# Designing a nanobody against a DUF4351 protein

The target is a DUF4351 domain-containing protein from a Planctomycetaceae bacterium.

Target sequence: MKESVTYQAILKEGREEGREEGREEGREEEARRILLALGTKRFGKPSTKVRRTVASITEPAVFEGLATRMLDVKSWADLLAQIE

Starting nanobody, numbered sequentially along the chain: QVQLQESGGGLVQAGGSLRLSCAASGRALWLFDMGWYRQAPGKERELVATISIGGSTNYADSVRGRFTIARDNAKNTVYLQMNSLNPEDTAVYYCNAEQVYLRSGRDEGYWGQGTQVTVSS

The predicted pose of the binder on its target:
């Protein structure tokens, strides 16, 4: 419950900043940054391969899906298994 | 890498309904923009409906209000509910999956084999 509220607060802040800049690239970069921060807290420092995989994703909805699925897996590798 | 299998086609009388299914294997569909297309004899293949990764839908004008695209990520399946069918809807219907979320270019389109829908008057 507490994590869900904090998570929503982070997402709101990121969306607000993206709107202020008026750039779709800002929304993508903010979503990526949040995913890496949450994943680092849960799984530890991402490897170079993990960082490259996450850098290759452009769709904000995918970052949201990954963030949600993070609660169901125990590693970066498991989280990103379906991403090519 | 993604194999798509359509089902649910058949013969139906005008005014009737059918639900098409597109089951995927190989990859999780929640990562793809999905679509239904159709091709009638002697015509070009045309877009029918799409559903984006984020859930946004779009429909061809000829089917808006009658057809509904939906996705069930747990079953790795996309559906096309077709209501109020008329003979002009007669066609082979194809499922399509497009990978649009990666920055690096890849071949992004996967197609099923198609399922025949025939609407009699």
């Amino acid at each position: 419950m507490k994590e869900s509220v904090t998570y929503q607060a982070i997402l709101k802040e990121g969306r607000e900043e993206g709107r202020e800049e008026g750039r779709e690239e800002g929304r993508e970069e903010e979503a990526r940054r949040i995913l890496l921060a949450l994943g680092t807290k849960r799984f530890g420092k991402p490897s170079t391969k993990v960082r490259r995989t996450v850098a290759s994703i452009t769709e904000p909805a995918v970052f949201e899906g990954l963030a949600t699925r993070m609660l169901d897996v125990k590693s970066w590798a498991d989280l990103l298994a379906q991403i090519e | 890498q993604v194999q798509l299998q359509e089902s649910g086609g058949g013969l139906v009388q005008a005014g009737g309904s059918l639900r098409l299914s597109c089951a995927a294997s190989g990859r999780a569909l929640w990562l793809f923009d999905m679509g239904w297309y159709r091709q009638a004899p002697g015509k070009e293949r045309e877009l029918v409906a799409t559903i984006s990764i984020g859930g946004s839908t779009n429909y061809a004008d000829s089917v808006r209000g009658r057809f509904t695209i939906a996705r069930d990520n747990a079953k790795n399946t996309v559906y096309l509910q077709m209501n109020s069918l008329n003979p002009e809807d007669t066609a082979v219907y194809y499922c399509n999956a497009e990978q649009v979320y990666l920055r690096s270019g890849r071949d992004e389109g996967y197609w099923g084999q198609g399922t025949q829908v025939t609407v009699s008057s």

All structures and binding outcomes here are computed predictions, not measurements.

## CDR3 and the target's loops

Problem 1. What does M34V/Q99R, in CDR1 and CDR3, do to the starting binder?

Solution. The pair is predicted to be beneficial and becomes the baseline. Binder Q99 has no stable target contact, whereas the longer R99 hydrogen-bonds to the backbone of target I83 and E84, at the chain's end. Position 34 stays off the interface, and binder I53 loses its packing against target E59. Arginine is the likelier contributor, though the mutations are not separated.

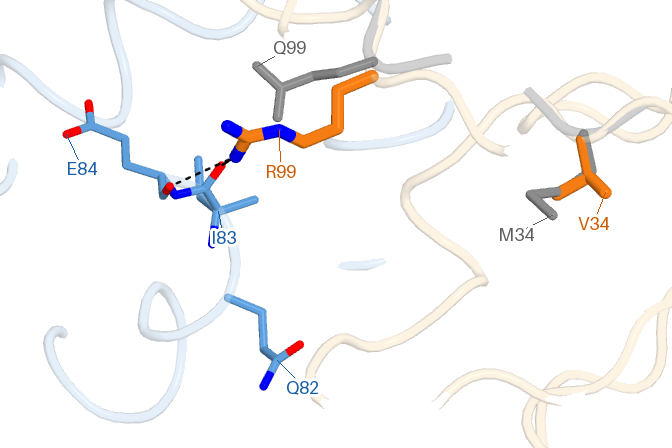
Q99R and M34V with target Q82, I83 and E84, showing old side chains in gray, new ones in orange and target residues in blue. Throughout, dashed lines are the polar contacts of just the one model drawn; the text follows the consensus of the predictions, so the two can differ.

Problem 2. How does Y101S, in CDR3, compare with the baseline?

Solution. It is a far poorer predicted binder, with no reliable docking, and is dropped. Binder Y101 rests against target I57, V62 and I83 and hydrogen-bonds to the I83 backbone, while its own backbone bonds to target T58. Serine keeps a hydroxyl but cannot span that hydrophobic patch, so the ring probably matters.

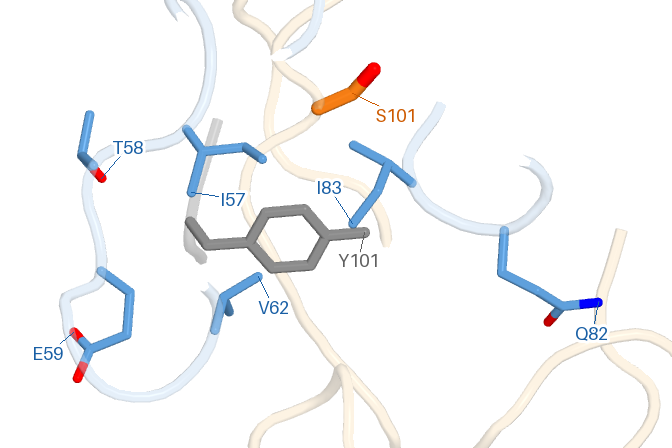
Y101S laid onto the baseline pose, with target I57, T58, V62 and I83.

Problem 3. What follows from replacing two CDR3 arginines with R99P/R103N?

Solution. The design is computed to be highly unfavorable and is discarded without a credible pose. Binder R103 forms a salt bridge with target E28, despite nearby R32, hydrogen-bonds to the A55 and S56 backbone, and packs against S56 and T58. Asparagine is short and uncharged, and proline cannot supply R99's hydrogen bonds. Either loss could be responsible.

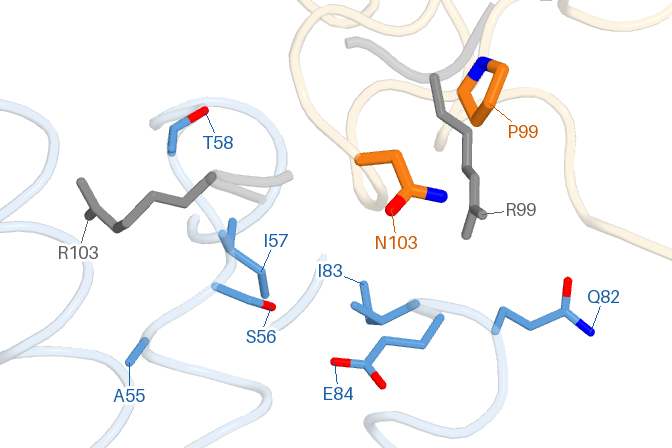
R103N and R99P laid onto the baseline pose, with target A55 to T58 and Q82 to E84.

## CDR1 and CDR2 against the helices

Problem 4. What is the effect of R27T/W30E/R99H, spanning CDR1 and CDR3?

Solution. It is expected to reduce affinity sharply, and the baseline stands. Binder W30 covers target V62, G65, L66 and R69, while binder R27 and R99 hydrogen-bond to the backbone of the target's last residues. The variant finds no convincing placement. Glutamate might pair with R69, but it probably cannot replace a broad ring, and both arginine replacements have less reach.

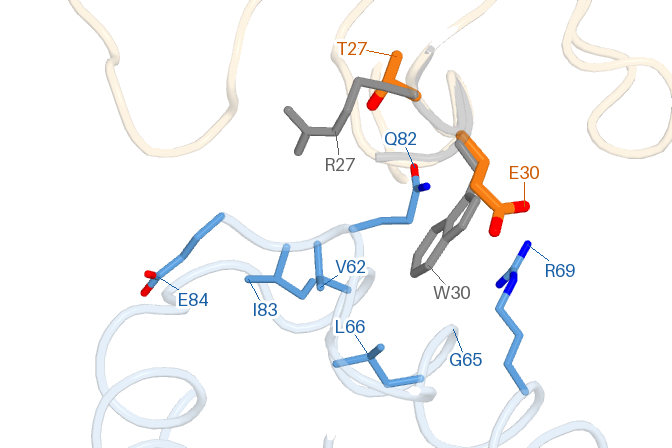
W30E and R27T laid onto the baseline pose, with target V62, G65, L66, R69 and Q82.

Problem 5. How does W30Y/I53D, in CDR1 and CDR2, fare?

Solution. This design is predicted to be severely damaging and is set aside, its binding mode uncertain. Tyrosine offers less surface than binder W30 to the target helix. Binder I53 lies against target A61 and V62, where aspartate would put a charge on nonpolar groups, close to acidic E59. Both are plausible causes.

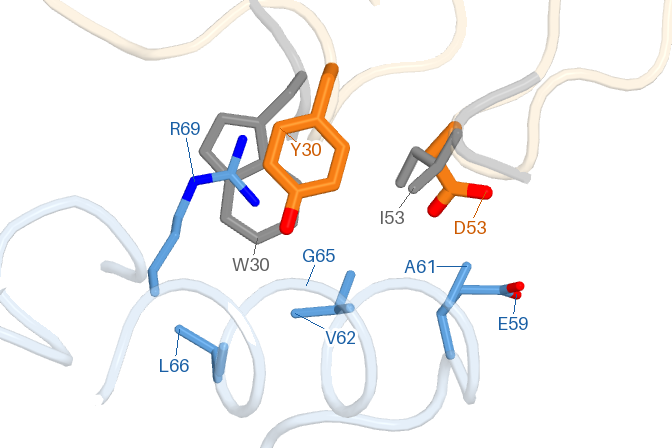
W30Y and I53D laid onto the baseline pose, with target E59, A61, V62, L66 and R69.

## Along CDR3

Problem 6. What happens with G26P/Y101A/L102V, in CDR1 and CDR3?

Solution. The combination is predicted to be strongly deleterious and is not kept. Binder G26 only grazes target Q82, and binder L102 packs against target S56. Alanine removes the Y101 ring, valine shortens position 102, and proline restricts CDR1. No dependable complex emerges, which fits the Y101S result, although the other mutations may contribute.

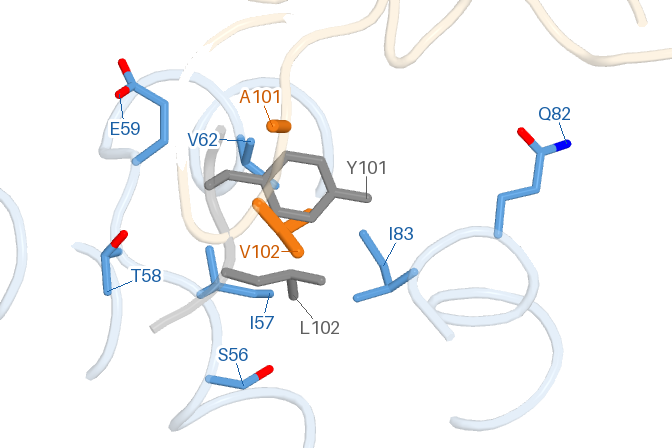
Y101A and L102V with target S56, I57, T58, V62 and I83.

Problem 7. What does a proline in CDR3, R106P, do?

Solution. It is expected to enhance affinity and becomes the baseline. Neither residue at binder position 106 holds a contact with the target, so contacts do not explain the gain. Proline may steady the loop in its bound shape.

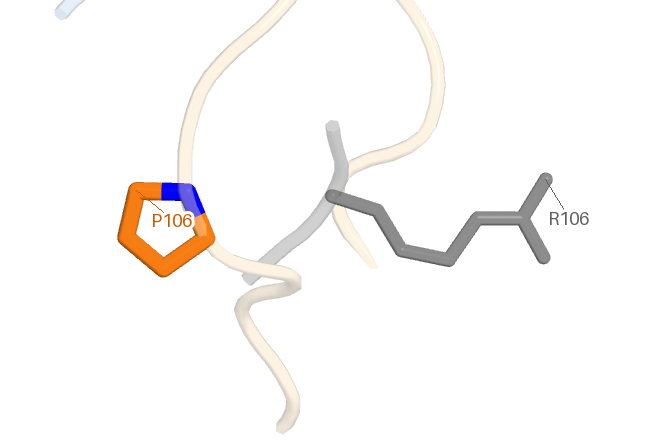
R106P, with the old binder laid onto the new pose and no target residue close enough to draw.

Problem 8. How does the CDR3 design E98K/V100T/G105K compare?

Solution. It is computed to be favorable, and all three mutations carry forward. Binder K105 forms a salt bridge with target E84, which glycine cannot do. Position 98 stays out of contact, and position 100 still just brushes target T58. Binder L102 gains packing on target E84, while binder W30 loses target V62. Positive charge near the acidic terminus may help, but no mutation is isolated.

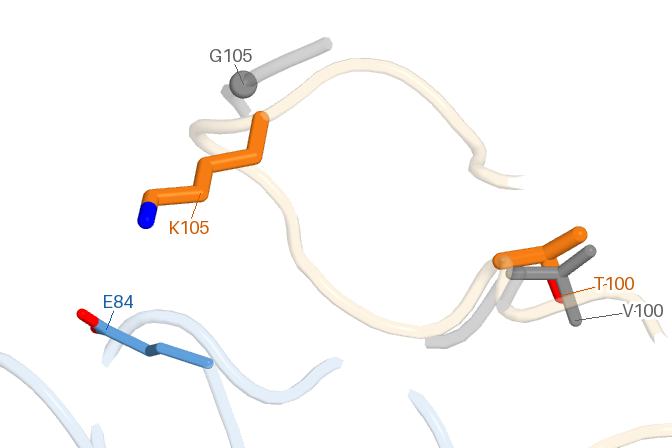
V100T and G105K with target E84.

Problem 9. What results from the bulkier side chains of G54T/Y101R/L102F, in CDR2 and CDR3?

Solution. The result is a much poorer predicted binder, without a trustworthy pose, so the baseline stays. Arginine puts a charge where binder Y101 meets target I57, V62 and I83. Threonine may crowd target A61, which binder G54 skims, and phenylalanine may not fit L102's place against target S56 and E84.

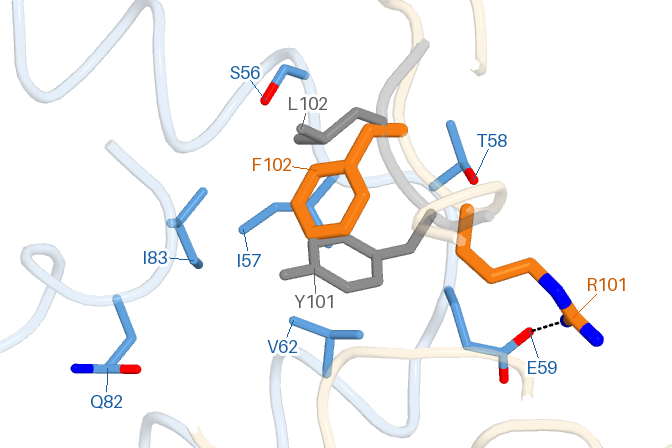
Y101R and L102F with target S56, I57, T58, V62 and I83.

Problem 10. What about A28P/R99E/P106R, in CDR1 and CDR3?

Solution. This is predicted to be very damaging and is rejected. Binder A28 hydrogen-bonds through its backbone to target Q82, whereas proline, lacking an amide hydrogen, only packs there. R99 by now touches target I83 and E84 only lightly, and E99 brings negative charge toward that acidic end. P106R undoes an earlier gain. Binder L102 also loses target E84, and added packing by binder W30 and I53 does not appear to compensate.

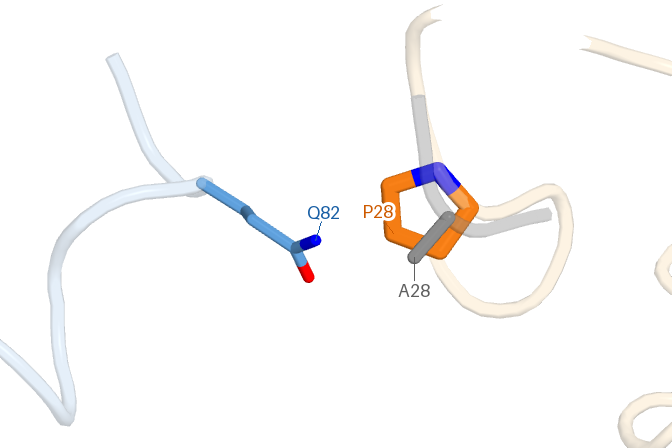
A28P with target Q82.

Problem 11. How does Y101F/L102Q, in CDR3, fare?

Solution. It is expected to reduce affinity and is not adopted. Binder F101 retains the packing on target I57, V62 and I83 and the backbone bonding to T58, losing the hydrogen bond to I83. Binder Q102 trades packing on target S56 and E84 for a hydrogen bond to S56. Elsewhere, binder R103 loses packing on target S56, while binder A28 and R99 gain contacts near the target's end. The surviving pose suggests that the ring matters more than its hydroxyl.

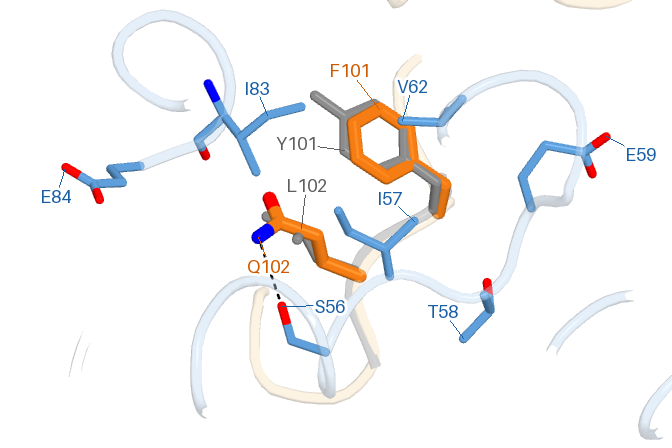
Y101F and L102Q with target S56, I57, T58, V62, I83 and E84.

Problem 12. What does L102M do on its own?

Solution. It is computed to be unfavorable, so leucine stays. Binder L102 packs against target S56 and E84, while methionine keeps E84 but exchanges S56 for I83. Hydrophobicity alone seems insufficient here, and leucine's branched, less flexible shape may fit better.

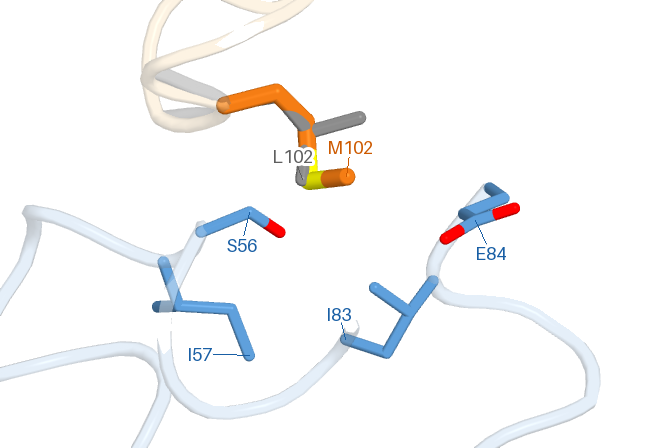
L102M with target S56, I57, I83 and E84.

## The aromatic positions and their neighbors

Problem 13. How does W30Y/L31I, within CDR1, compare with the baseline?

Solution. It is predicted to be highly deleterious and is dropped, with no secure docking. Binder W30 lies on target G65, L66 and R69, and binder L31 sits among target V62, Q82 and I83. A smaller ring and a branch closer to the backbone may spoil a close fit. Both designs containing W30Y fare badly, but neither tests it alone.

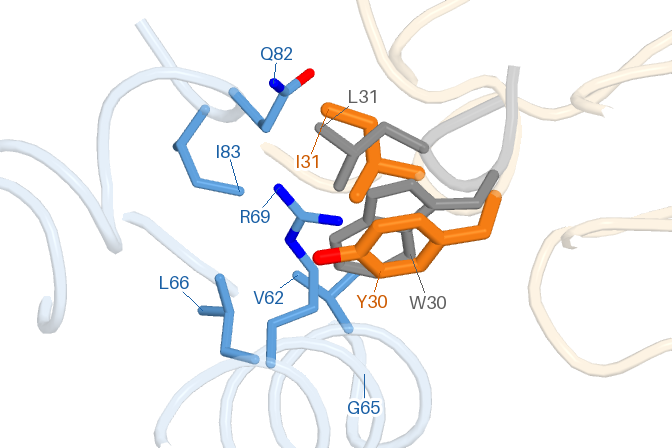
W30Y and L31I with target V62, G65, L66, R69, Q82 and I83.

Problem 14. What is the effect of T100S/Y101K/S104A in CDR3?

Solution. The design is computed to be strongly unfavorable and is discarded for a baseline that, unlike it, docks convincingly. Binder T100 has only a glancing contact with target T58, and binder S104 has no lasting contact. Suspicion therefore falls on Y101K, which offers a flexible, charged chain to target I57, V62 and I83.

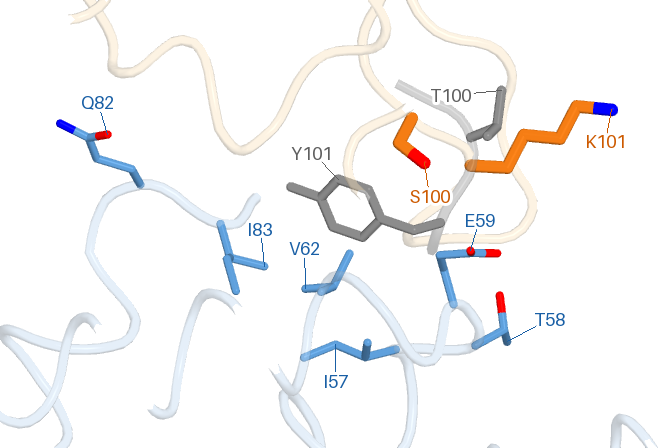
Y101K and T100S with target I57, T58, V62 and I83.

Problem 15. What follows from W30N/I53W/Y101V, one mutation in each CDR?

Solution. Affinity is expected to fall steeply, and the baseline is retained. Asparagine removes binder W30's cover of the target helix, and valine is much smaller than binder Y101. Tryptophan may be too bulky where binder I53 meets target A61 and V62. With no clear pose, these effects cannot be told apart.

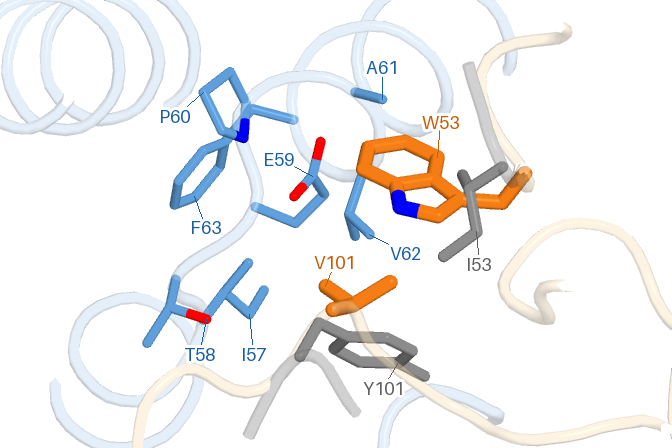
Y101V and I53W laid onto the baseline pose, with target I57 to F63.

Problem 16. How does G54K/Y101M/R103D, in CDR2 and CDR3, fare?

Solution. It is a far poorer predicted binder, cannot be placed reliably, and is rejected. Aspartate at binder position 103 would face target E28 with like charge in place of a salt bridge. Methionine lacks Y101's flat ring, and lysine adds bulk beside target A61. Any of these could contribute.

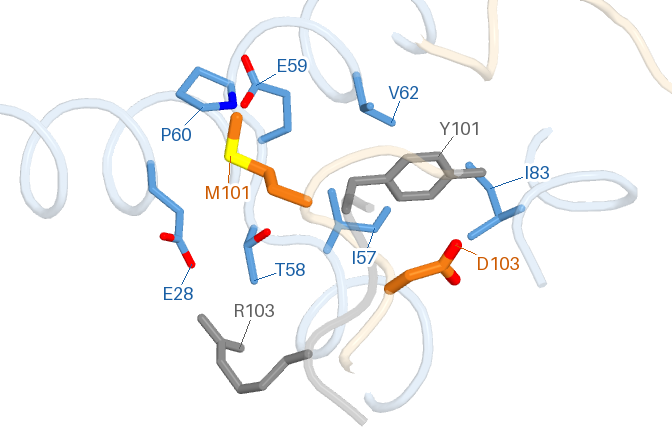
Y101M and R103D laid onto the baseline pose, with target E28, I57, T58, V62 and I83.

## Loop flanks and the target's C-terminus

Problem 17. What does L29I/D107P/G109N, in CDR1 and CDR3, do?

Solution. It is predicted to be advantageous and becomes the baseline. None of these positions has a persistent target contact before or after, so the effect is probably indirect, perhaps through loop shape. Binder R27 gains packing on target Q82, and binder R99 hydrogen-bonds to the target I83 backbone. Binder Y101 leaves target I83 and gains E59, while binder L102 leaves target S56 and now lies against I57 and I83.

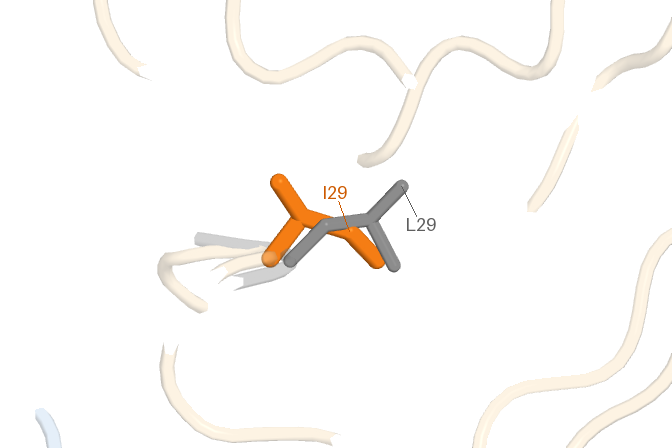
L29I, with no target residue close enough to draw.

Problem 18. What happens when R99S/L102A shortens two CDR3 side chains?

Solution. The pair is predicted to be severely damaging and is not kept. Binder S99 loses arginine's hydrogen bond to target I83. Binder A102 only skims target S56, I57 and T58, in place of leucine's packing on I57 and I83. Binder R27, A28 and L31 also lose contacts with target Q82 or I83. Gains by binder L31, I53 and Y101 seem unable to offset this looser hold on the target's end.

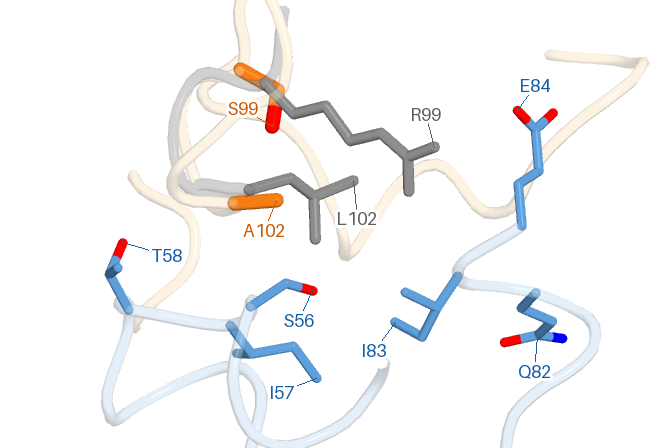
L102A and R99S with target S56 to T58 and Q82 to E84.

## What the target wants

The best design comes from Problem 17 and carries L29I/M34V/E98K/Q99R/V100T/G105K/R106P/D107P/G109N. It is a far better predicted binder than the start, with a confidently modelled interface.

Final sequence: QVQLQESGGGLVQAGGSLRLSCAASGRAIWLFDVGWYRQAPGKERELVATISIGGSTNYADSVRGRFTIARDNAKNTVYLQMNSLNPEDTAVYYCNAKRTYLRSKPPENYWGQGTQVTVSS

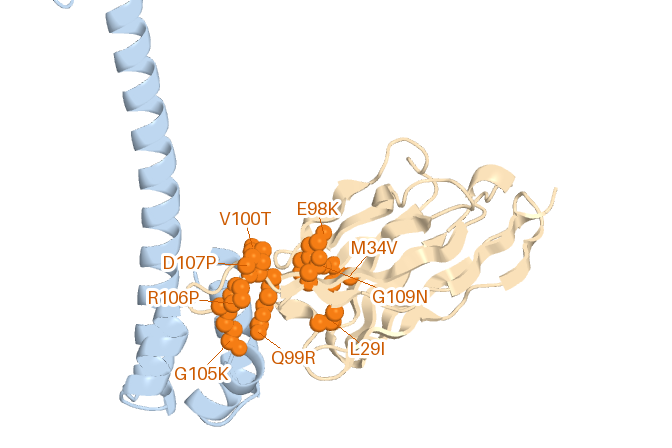
The final complex, with the target in pale blue, the binder in pale orange and side chains that differ from the start as orange spheres.

The predictions favor an aromatic ring at binder position 101, with tyrosine the best seen, packed against target I57, E59 and V62 and backbone-bonded to T58. Leucine suits binder position 102, beside target I57 and I83. They also favor keeping binder W30 on target G65, L66 and R69, binder L31 on target Q82 and I83, and binder I53 on target A61 and V62, although these three are only tested in combinations.

Around this core, long basic side chains are preferred. Binder R103 pairs with target E28, while binder R27, R99 and K105 meet target Q82 to E84. In the final model, R27 makes the salt bridge to E84 and K105 packs against it. Binder A28 keeps its backbone free to hydrogen-bond to target Q82.

The predictions argue against nonaromatic residues at binder position 101 and methionine at 102. With less certainty, they disfavor smaller side chains at 30 or 102, short or acidic ones at 99 or 103, and proline at 28. They favor leaving the core intact and adjusting the loop residues around it, as with proline at 106.